# Side-chain recognition at an alanine-rich helix of the GTP pyrophosphokinase Rsh

The surface that this binder covered on the bacterial GTP pyrophosphokinase Rsh centered on a helix with a row of exposed alanines. Their small methyl groups left the backbone accessible, while lysines and a polar loop lined the edges.

Target sequence: MDTNIQAAREFALRAHGSQQYGEHPYSYHLDAVAALLEPFGERAQVAAYLHDTVEDTSATIEEIEASFGQPMAETVALLTDEEGDTRSARKAKTNAKLAATNNTLALTVKAADRLANLLECQRGSCGKLEMYRREHEAFRKAAYRDGLCEDLWQRIDAIIAGE

Starting sequence of the 77-residue minibinder: SPERDEEVTEEMYAIVIELLLKAVLEGMPAEEALAEFDKRAEEILKNEPHMREEYLEIREFMKELLPKVEAEKAAAQ

Predicted complex (target, then binder):
């Protein structure tokens, strides 16, 4: 059992506390994203557990850096939504930030996170499928890179298309 | 209308994303990307002059991202 992955999971559980993902504890979502990233290695799974901590909790980028190193803190910062008055503005700014990076770790984790959410929508656990469909073109344009995590993107695209 | 204003904002961000991808993937210089954004945004502003403050905010955000693009390109060399 990998102690770095376990440490990231424990950090995230403390940070997220009693936060829910639908009817599940938030660990359900984090475990799902980490499972999708298992083929991409330890650092991808660490990033999966940490990816929402700064966005959703009082955890800071400085805390991530202190516990997991500067490259991981940079990755989490890229995965954290930008501020804005509306969801549309926040997503547009986040997409611009993703378009501006070659951080393959961040881009791969972002794809796995989207796929995990889409899989839950297919299970009937999430009423957000139409929202993701509306967002898909801009998200894909910003985050997709030829040759990077192609299987994840094929699965994302299939769900969006209704396959 | 608020609906049209949102469409204009989305159009401006789409241009930003396009130009950032050119900088990241095709090597477009950061100063050229910013100048091209300004050029295309000014065409939009001819028809939507009330959106100038929004354009300036988007432009500042783009300016925050471009040095990171250039630093990543320098580090990759």
């Amino acid at each position: 059992m990998d102690t770095n992955i376990q440490a990231a999971r424990e950090f995230a559980l403390r940070a997220h506390g009693s936060q829910q993902y639908g009817e599940h504890p938030y660990s359900y979502h984090l475990d799902a994203v980490a499972a999708l990233l298992e083929p991409f290695g330890e650092r991808a799974q660490v990033a999966a557990y940490l990816h929402d901590t700064v966005e959703d909790t009082s955890a800071t980028i400085e805390e991530i850096e202190a516990s997991f190193g500067q490259p991981m803190a940079e990755t989490v910062a890229l995965l954290t939504d930008e501020e804005g008055d509306t969801r549309s503005a926040r997503k547009a700014k986040t997409n611009a930030k993703l378009a501006a990076t070659n951080n393959t770790l961040a881009l791969t984790v972002k794809a796995a996170d989207r796929l995990a959410n889409l899989l839950e929508c297919q299970r009937g656990s999430c009423g957000k499928l139409e929202m993701y469909r509306r967002e898909h073109e801009a998200f894909r344009k910003a985050a997709y890179r030829d040759g990077l995590c192609e299987d994840l993107w094929q699965r994302i695209d299939a769900i969006i298309a209704g396959e | 209308s608020p609906e049209r204003d949102e469409e204009v904002t989305e159009e401006m961000y789409a241009i930003v994303i396009e130009l950032l991808l050119k900088a990241v993937l095709e090597g477009m210089p950061a100063e050229e990307a910013l100048a091209e954004f300004d050029k295309r945004a000014e065409e939009i502003l001819k028809n939507e002059p009330h959106m100038r403050e929004e354009y300036l905010e988007i432009r500042e955000f783009m300016k925050e991202l471009l040095p990171k693009v250039e630093a990543e390109k320098a580090a990759a060399q």

All structures and outcomes described here were computed, not measured.

The binder's first helix laid Tyr13, Ile17, Leu20, Leu21 and Val24 along target Ala92, Ala96, Ala99 and Ala100. Its third helix added Phe61, Leu65, Val69 and Glu72. Each variant carried substitutions in the parent sequence, meaning the best binder design up to that point.

## Glu6→Ala/Leu20→Asp

Glu6 grazed target Ser88, whereas Leu20 rested on target Ala96, Ala99 and Ala100. The calculation strongly disfavored replacing them with alanine and aspartate, and no reliable binding pose emerged. Burying a carboxylate among methyl groups was the likelier problem, since they cannot replace the water it must shed.

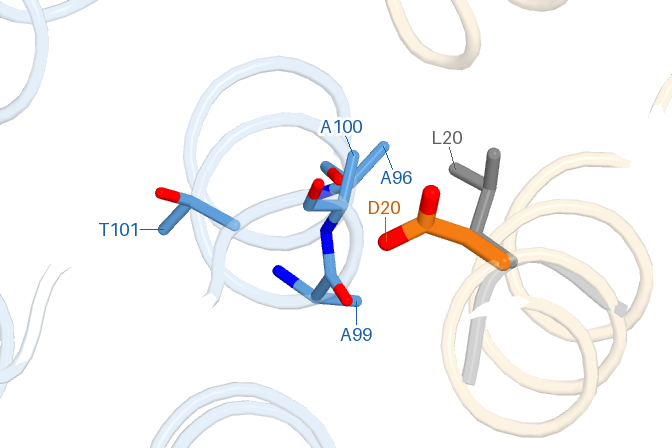
Leu20→Asp overlaid on the parent pose near target Ala96, Ala99 and Ala100, with the old side chain gray, the new one orange and target residues blue. Throughout, dashed lines are the polar contacts of just the one model drawn; a bond that most other predictions lack is treated as absent in the text.

## Val69→Ile/Glu72→Pro

Val69 touched target Ala100, and Glu72 hydrogen-bonded to target Thr101 and the backbone of target Asn102. This variant underperformed badly in silico and could not be placed with confidence. Proline cannot make glutamate's side-chain hydrogen bonds and tends to distort helices, so it probably mattered more than the conservative isoleucine.

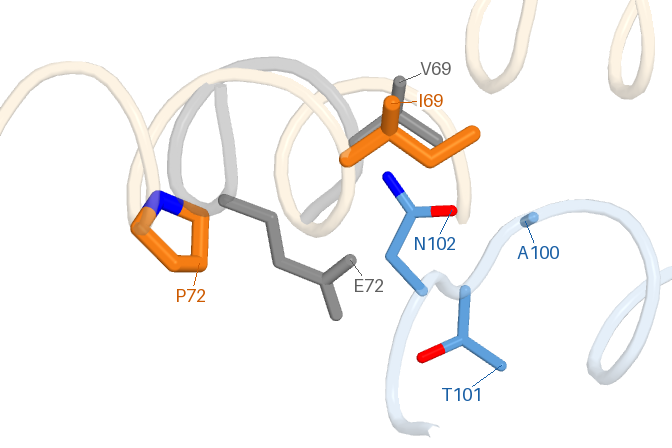
Val69→Ile/Glu72→Pro overlaid on the parent pose beside target Ala100, Thr101 and Asn102.

## Glu18→Gln/Val69→Ser

Glu18 made only marginal contact with target Lys141, while Val69 helped cover target Ala100. The pair was predicted to be highly deleterious, and the geometry of the complex remained uncertain. A small, polar serine may have covered the alanine poorly, although the loss of charge near the lysine could also have contributed.

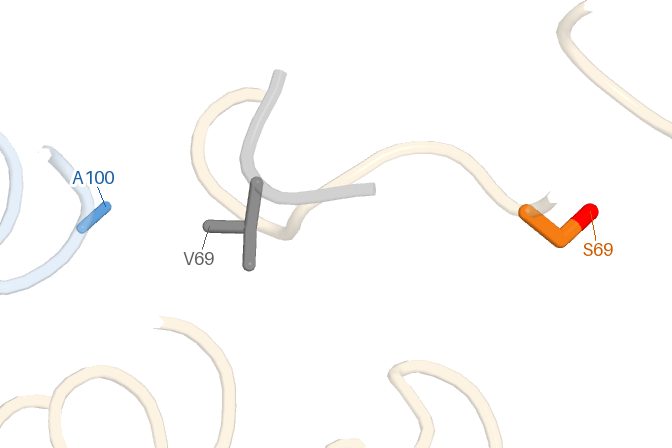
Val69→Ser superimposed on the parent pose at target Ala100.

## Leu21→Glu/Leu65→Trp

Leu21 lay against target Ala99 and Lys141, and Leu65 against target Ala96, Lys97 and Ala100. With glutamate and tryptophan in their places, the modelled interface deteriorated sharply. No dependable pose was found. The indole may have been too bulky for closely apposed helices, or the new charge poorly accommodated beside an alanine.

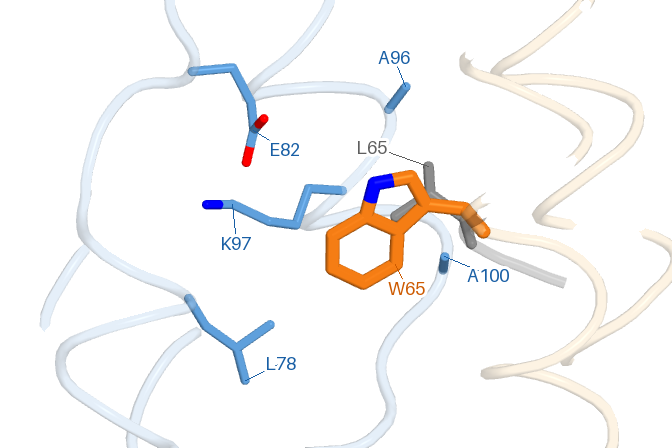
Leu65→Trp with target Glu82, Ala96, Lys97 and Ala100.

## Leu21→Val/Glu72→Tyr

Leu21 spanned target Ala99 and Lys141, and Glu72 engaged the target loop at Thr101 and Asn102. The variant underperformed in silico. Val21 kept the alanine contact but fell short of the lysine, while Tyr72 hydrogen-bonded to the threonine but not to the asparagine backbone. Either loss could explain the decline.

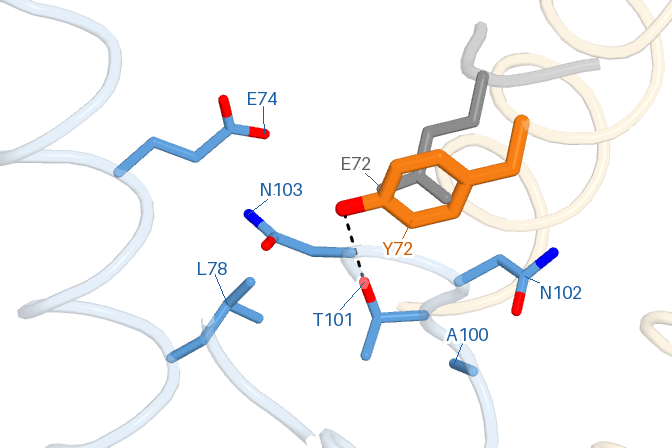
Glu72→Tyr beside target Thr101, Asn102 and Asn103.

## Leu65→Phe/Glu72→Arg

Leu65 covered target Ala96, Lys97 and Ala100, near the hydrogen bonds from Glu72 to the target loop. These substitutions were heavily disfavored by the calculation. Phe65 lost target Ala96, which binder Phe61 picked up, and Leu20 lost target Ala99. Arg72 merely brushed the surface, plausibly because a hydrogen-bond donor could not stand in for an acceptor.

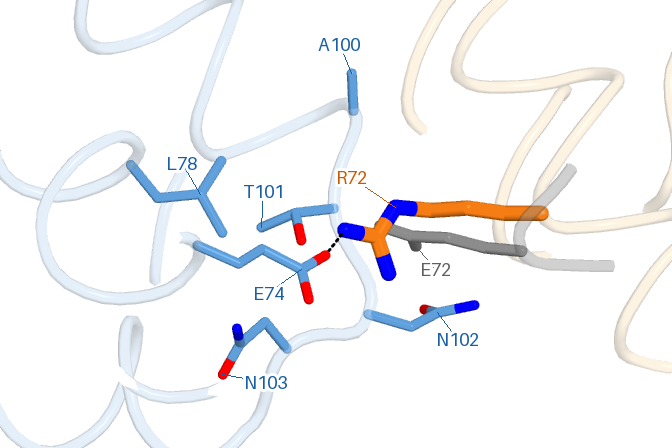
Glu72→Arg near target Ala100, Thr101 and Asn102.

## Glu18→Trp/Glu72→Tyr

Aromatic residues replaced Glu18, at the fringe of target Lys141, and Glu72, the partner of target Thr101 and Asn102. The predicted effect was severely deleterious, with no trustworthy pose. Tyr72 had done less harm alongside Val21, which suggested an added cost from Trp18, though neither substitution was tested alone.

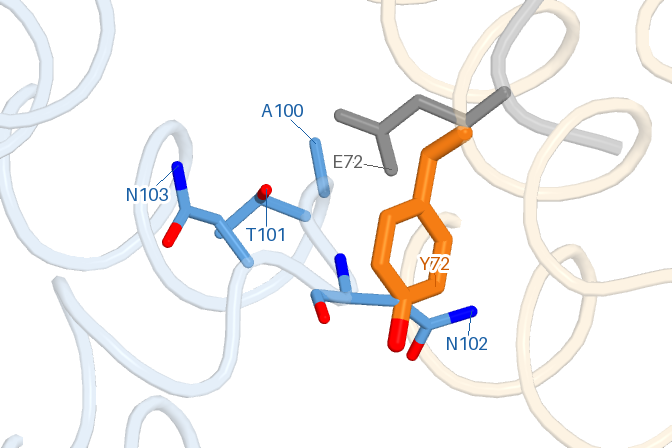
Glu72→Tyr laid onto the parent pose near target Thr101, Asn102 and Asn103.

## Leu21→Gln/Val24→Leu

Leu21 contacted target Ala99 and Lys141, whereas Val24 reached only target Ala100. The modelled interface improved, and this variant became the parent sequence.

Gln21 gave up the lysine contact but stayed against target Ala99 and hydrogen-bonded to its backbone. Leu24 extended across target Ala100, Thr101 and Asn102. An amide can donate a hydrogen bond to a carbonyl left accessible by alanine, and leucine reaches farther than valine, so either substitution may have supplied the gain.

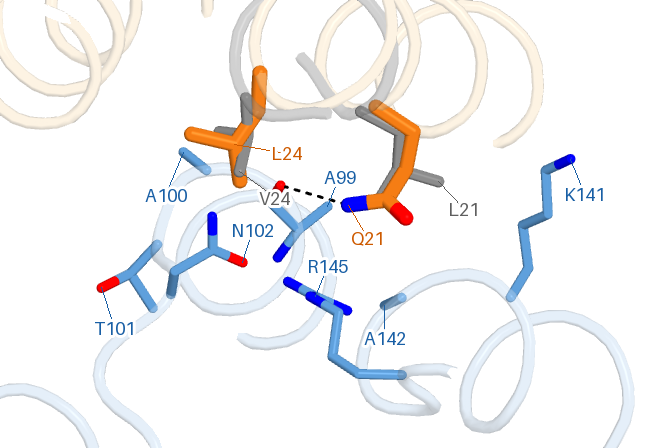
Leu21→Gln/Val24→Leu with target Ala99, Ala100, Thr101, Asn102 and Lys141.

## Leu20→Asn/Phe61→Asn

Leu20 sat on target Ala96, Ala99 and Ala100, and Phe61 leaned on target Glu82 and Lys93. Asparagine at both positions was strongly disfavored by the calculation. Asn20 hydrogen-bonded to the backbone of target Ala96 and still touched the other alanines, but Asn61 scarcely reached the lysine. The new bond apparently could not repay the loss of nonpolar surface.

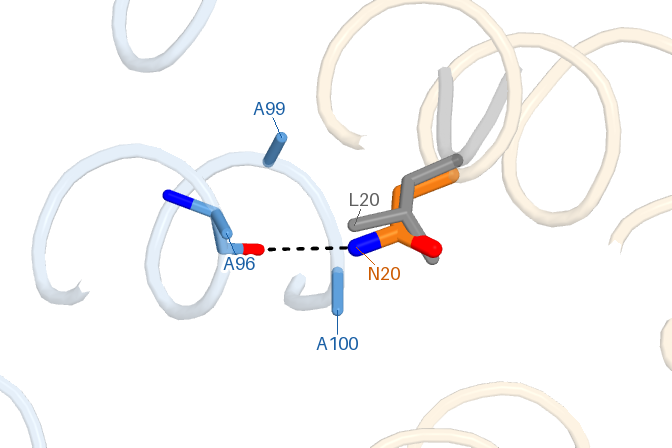
Leu20→Asn against target Ala96, Ala99 and Ala100.

## Ile17→Ala/Leu20→Ala

Ile17 bridged target Asn95 and Ala96 to target Lys141 and Ala142, next to Leu20 on the alanine row. Shortening both was predicted to be roughly neutral, and the parent sequence was retained.

Ala17 kept only target Ala96, and Ala20 only target Ala100. Binder Glu10 gained packing against target Ser88, and the Gln21 hydrogen bond moved to the backbone of target Lys141. The contacts did not readily explain this tolerance; perhaps trimming both residues let the helix resettle.

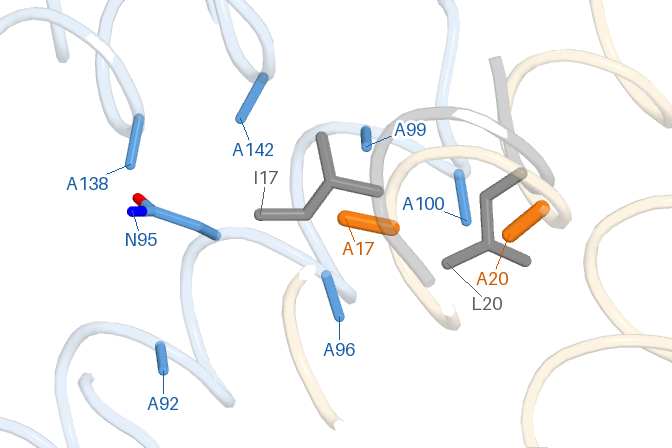
Ile17→Ala/Leu20→Ala facing target Asn95, Ala96, Ala100 and Ala142.

## Ile17→Met/Leu24→Ala

Ile17 lay between the target helices bearing Ala96 and Ala142, while Leu24 covered target Ala100 through Asn102. In silico, this variant fell far below its parent. Met17 kept the isoleucine's contacts and added target Ala99, but Ala24 hardly met the target, and Gln21 lost its backbone hydrogen bond. Withdrawal from the loop seemed the likelier cause.

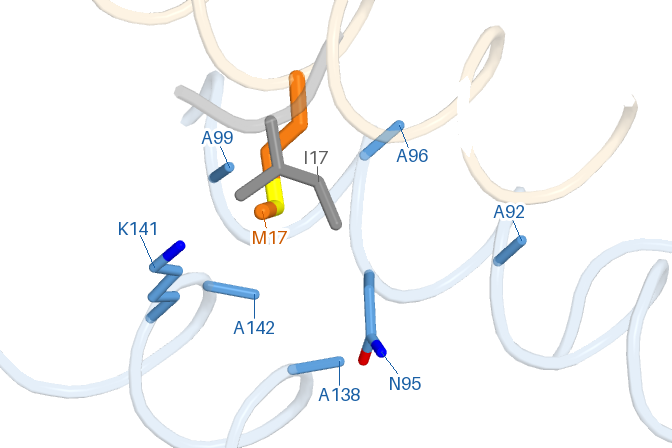
Ile17→Met among target Asn95, Ala96, Ala99, Lys141 and Ala142.

## Leu24→Tyr/Val69→Trp

Leu24 and Val69 both touched target Ala100, with the leucine continuing along the loop. The modelled interface deteriorated markedly on enlarging them.

Tyr24 kept its packing and added hydrogen bonds to target Asn102, but Trp69 made little contact. Binder Glu72 lost target Thr101, and Gln21 switched its backbone partner from target Ala99 to Lys141. The large rings may have displaced their neighbors at a cost exceeding the value of the new bonds.

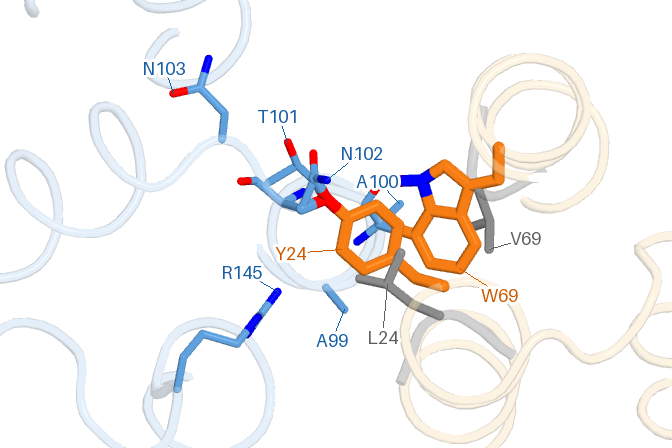
Leu24→Tyr/Val69→Trp around target Ala100, Thr101 and Asn102.

## Phe61→Tyr/Pro67→Ala

Phe61 rested against target Glu82 and Lys93, while Pro67, in the same binder helix, had no persistent target contact. The pair was predicted to be beneficial and was carried into the parent sequence.

Tyr61 preserved the ring's contacts and added a hydrogen bond to the backbone of target Lys93. Binder Tyr13 also gained contact with target Ala96. The new hydroxyl offered a direct explanation, but replacing proline may also have made the helix more regular, and the two effects were not separated.

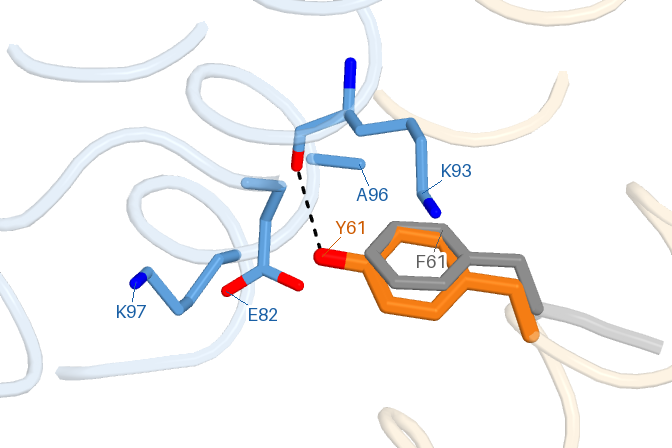
Phe61→Tyr beside target Glu82, Lys93, Ala96 and Lys97.

## Ile17→Ala/Ala41→Ser

Ile17 now touched target Asn95, Ala96, Ala99, Lys141 and Ala142; Ala41, in the binder's second helix, made no lasting contact. The calculation disfavored this variant by a wide margin. Ala17 only skimmed the surface, and binder Tyr13, Leu20 and Glu72 each lost some packing. With Leu20 still full-sized, the helix may have been unable to close the gap.

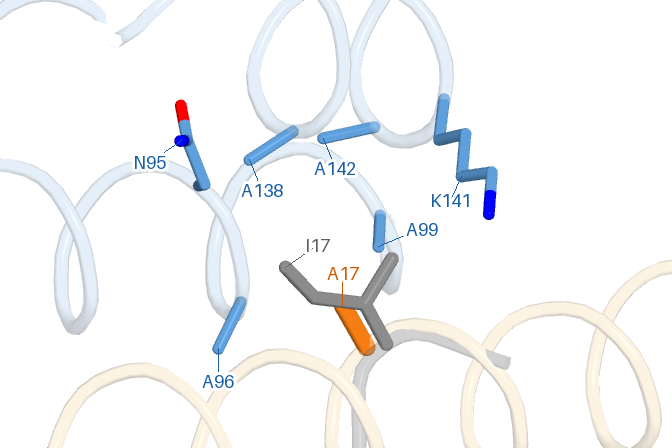
Ile17→Ala with target Asn95, Ala96, Ala99, Lys141 and Ala142.

## Leu24→Met/Glu72→Val

Both original residues met target Thr101 and Asn102, Leu24 through packing and Glu72 chiefly through hydrogen bonds. A large deterioration of the modelled interface followed their replacement. Met24 no longer touched the asparagine, and Val72 touched it without hydrogen bonding. Nonpolar contact was probably a poor exchange for the carboxylate's hold on the loop.

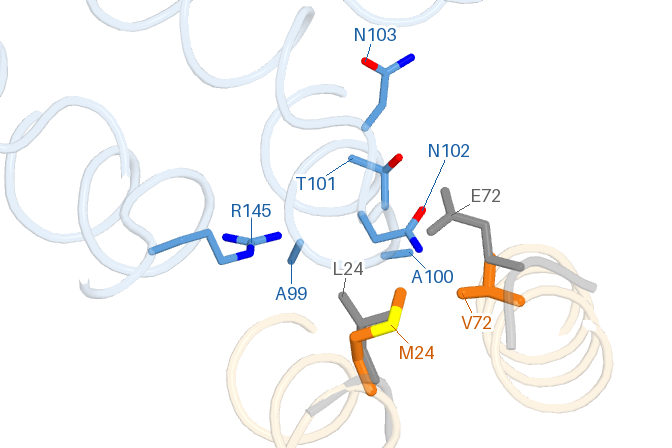
Leu24→Met/Glu72→Val at target Ala100, Thr101 and Asn102.

## Ile17→Ala/Ala30→Ser

Here, truncation of Ile17, which bridged the two target helices, was paired with serine in place of Ala30, a second-helix residue without stable target contact. The variant underperformed in silico, though less severely than Ile17→Ala/Ala41→Ser. Ala17 again made only glancing contact, while Tyr13 lost target Ala96 and Leu20 lost target Ala99. The recurrence implicated the missing isoleucine, although the serines may have affected the binder's fold.

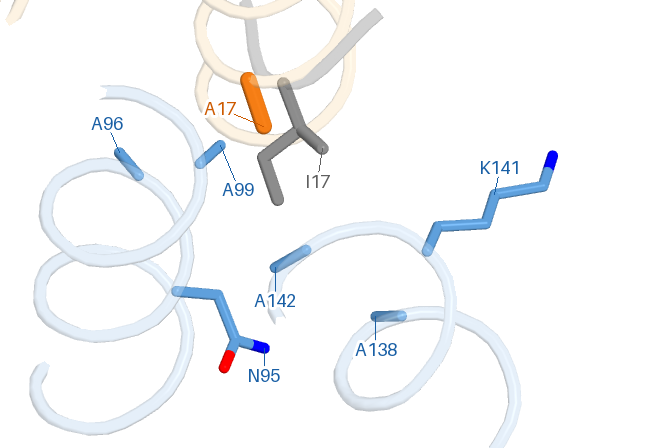
Ile17→Ala opposite target Ala96, Ala99, Ala138 and Ala142.

## Leu24→Thr/Tyr61→Asp

Leu24 lay across target Ala100 through Asn102, and Tyr61 engaged target Glu82 and Lys93. These substitutions were predicted to be strongly deleterious. Thr24 traded its packing for a hydrogen bond to the backbone of target Ala99, while Gln21 shifted to that of target Lys141. Asp61 was almost out of contact. Both side chains were probably too short, and the aspartate may also have been repelled by target Glu82.

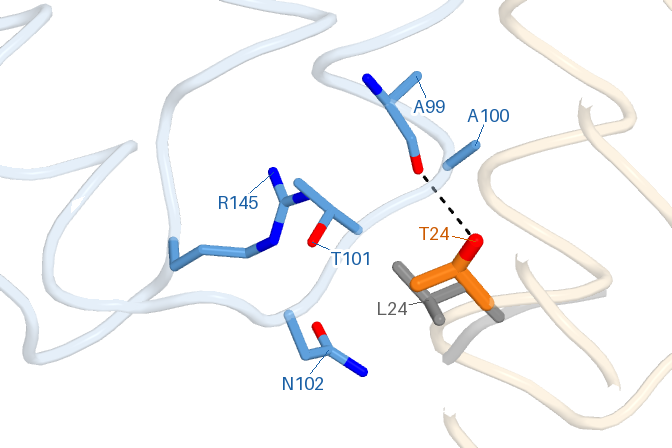
Leu24→Thr near target Ala99, Ala100, Thr101 and Asn102.

## Leu21→Gln/Val24→Leu/Phe61→Tyr/Pro67→Ala

The best design overall combined these four substitutions. It far outperformed the starting sequence in silico, and its interface was predicted with confidence.

Final sequence: SPERDEEVTEEMYAIVIELLQKALLEGMPAEEALAEFDKRAEEILKNEPHMREEYLEIREYMKELLAKVEAEKAAAQ

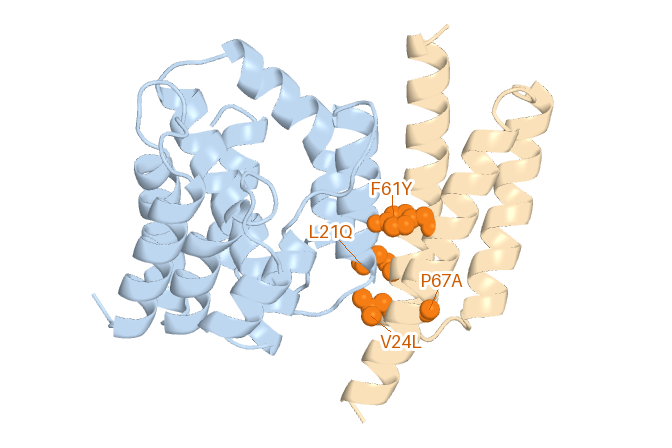
The whole final complex, with the target pale blue, the binder pale orange and the side chains that differ from the start as orange spheres.

The predictions favored a binder that covered the target's alanines with medium-sized aliphatic side chains: Ile17, Leu20, Leu65 and Val69, with Leu24 long enough to reach the adjoining loop. Aromatic rings fitted near target Lys93, where binder Tyr13 and Tyr61 lay. Alanine at position 17 was tolerated only alongside alanine at position 20, in an earlier parent sequence.

Around this core, the calculation favored hydrogen bonds that came with packing preserved. Binder Gln21 and Tyr61 bonded to the backbone of target Ala99 and Lys93, respectively, while Glu72 held target Thr101 and Asn102. Every variant that replaced this glutamate underperformed. At the other end of the site, binder Glu6 and Glu10 bonded to target Ser88.

Because substitutions came in pairs, preferences at single positions remained inferences. Within that limit, the predictions argued against charged or polar residues at binder position 20, short side chains at 24 and 61, and bulky aromatics at 65 and 69. They also disfavored new hydrogen bonds gained at the expense of close nonpolar contact with the target.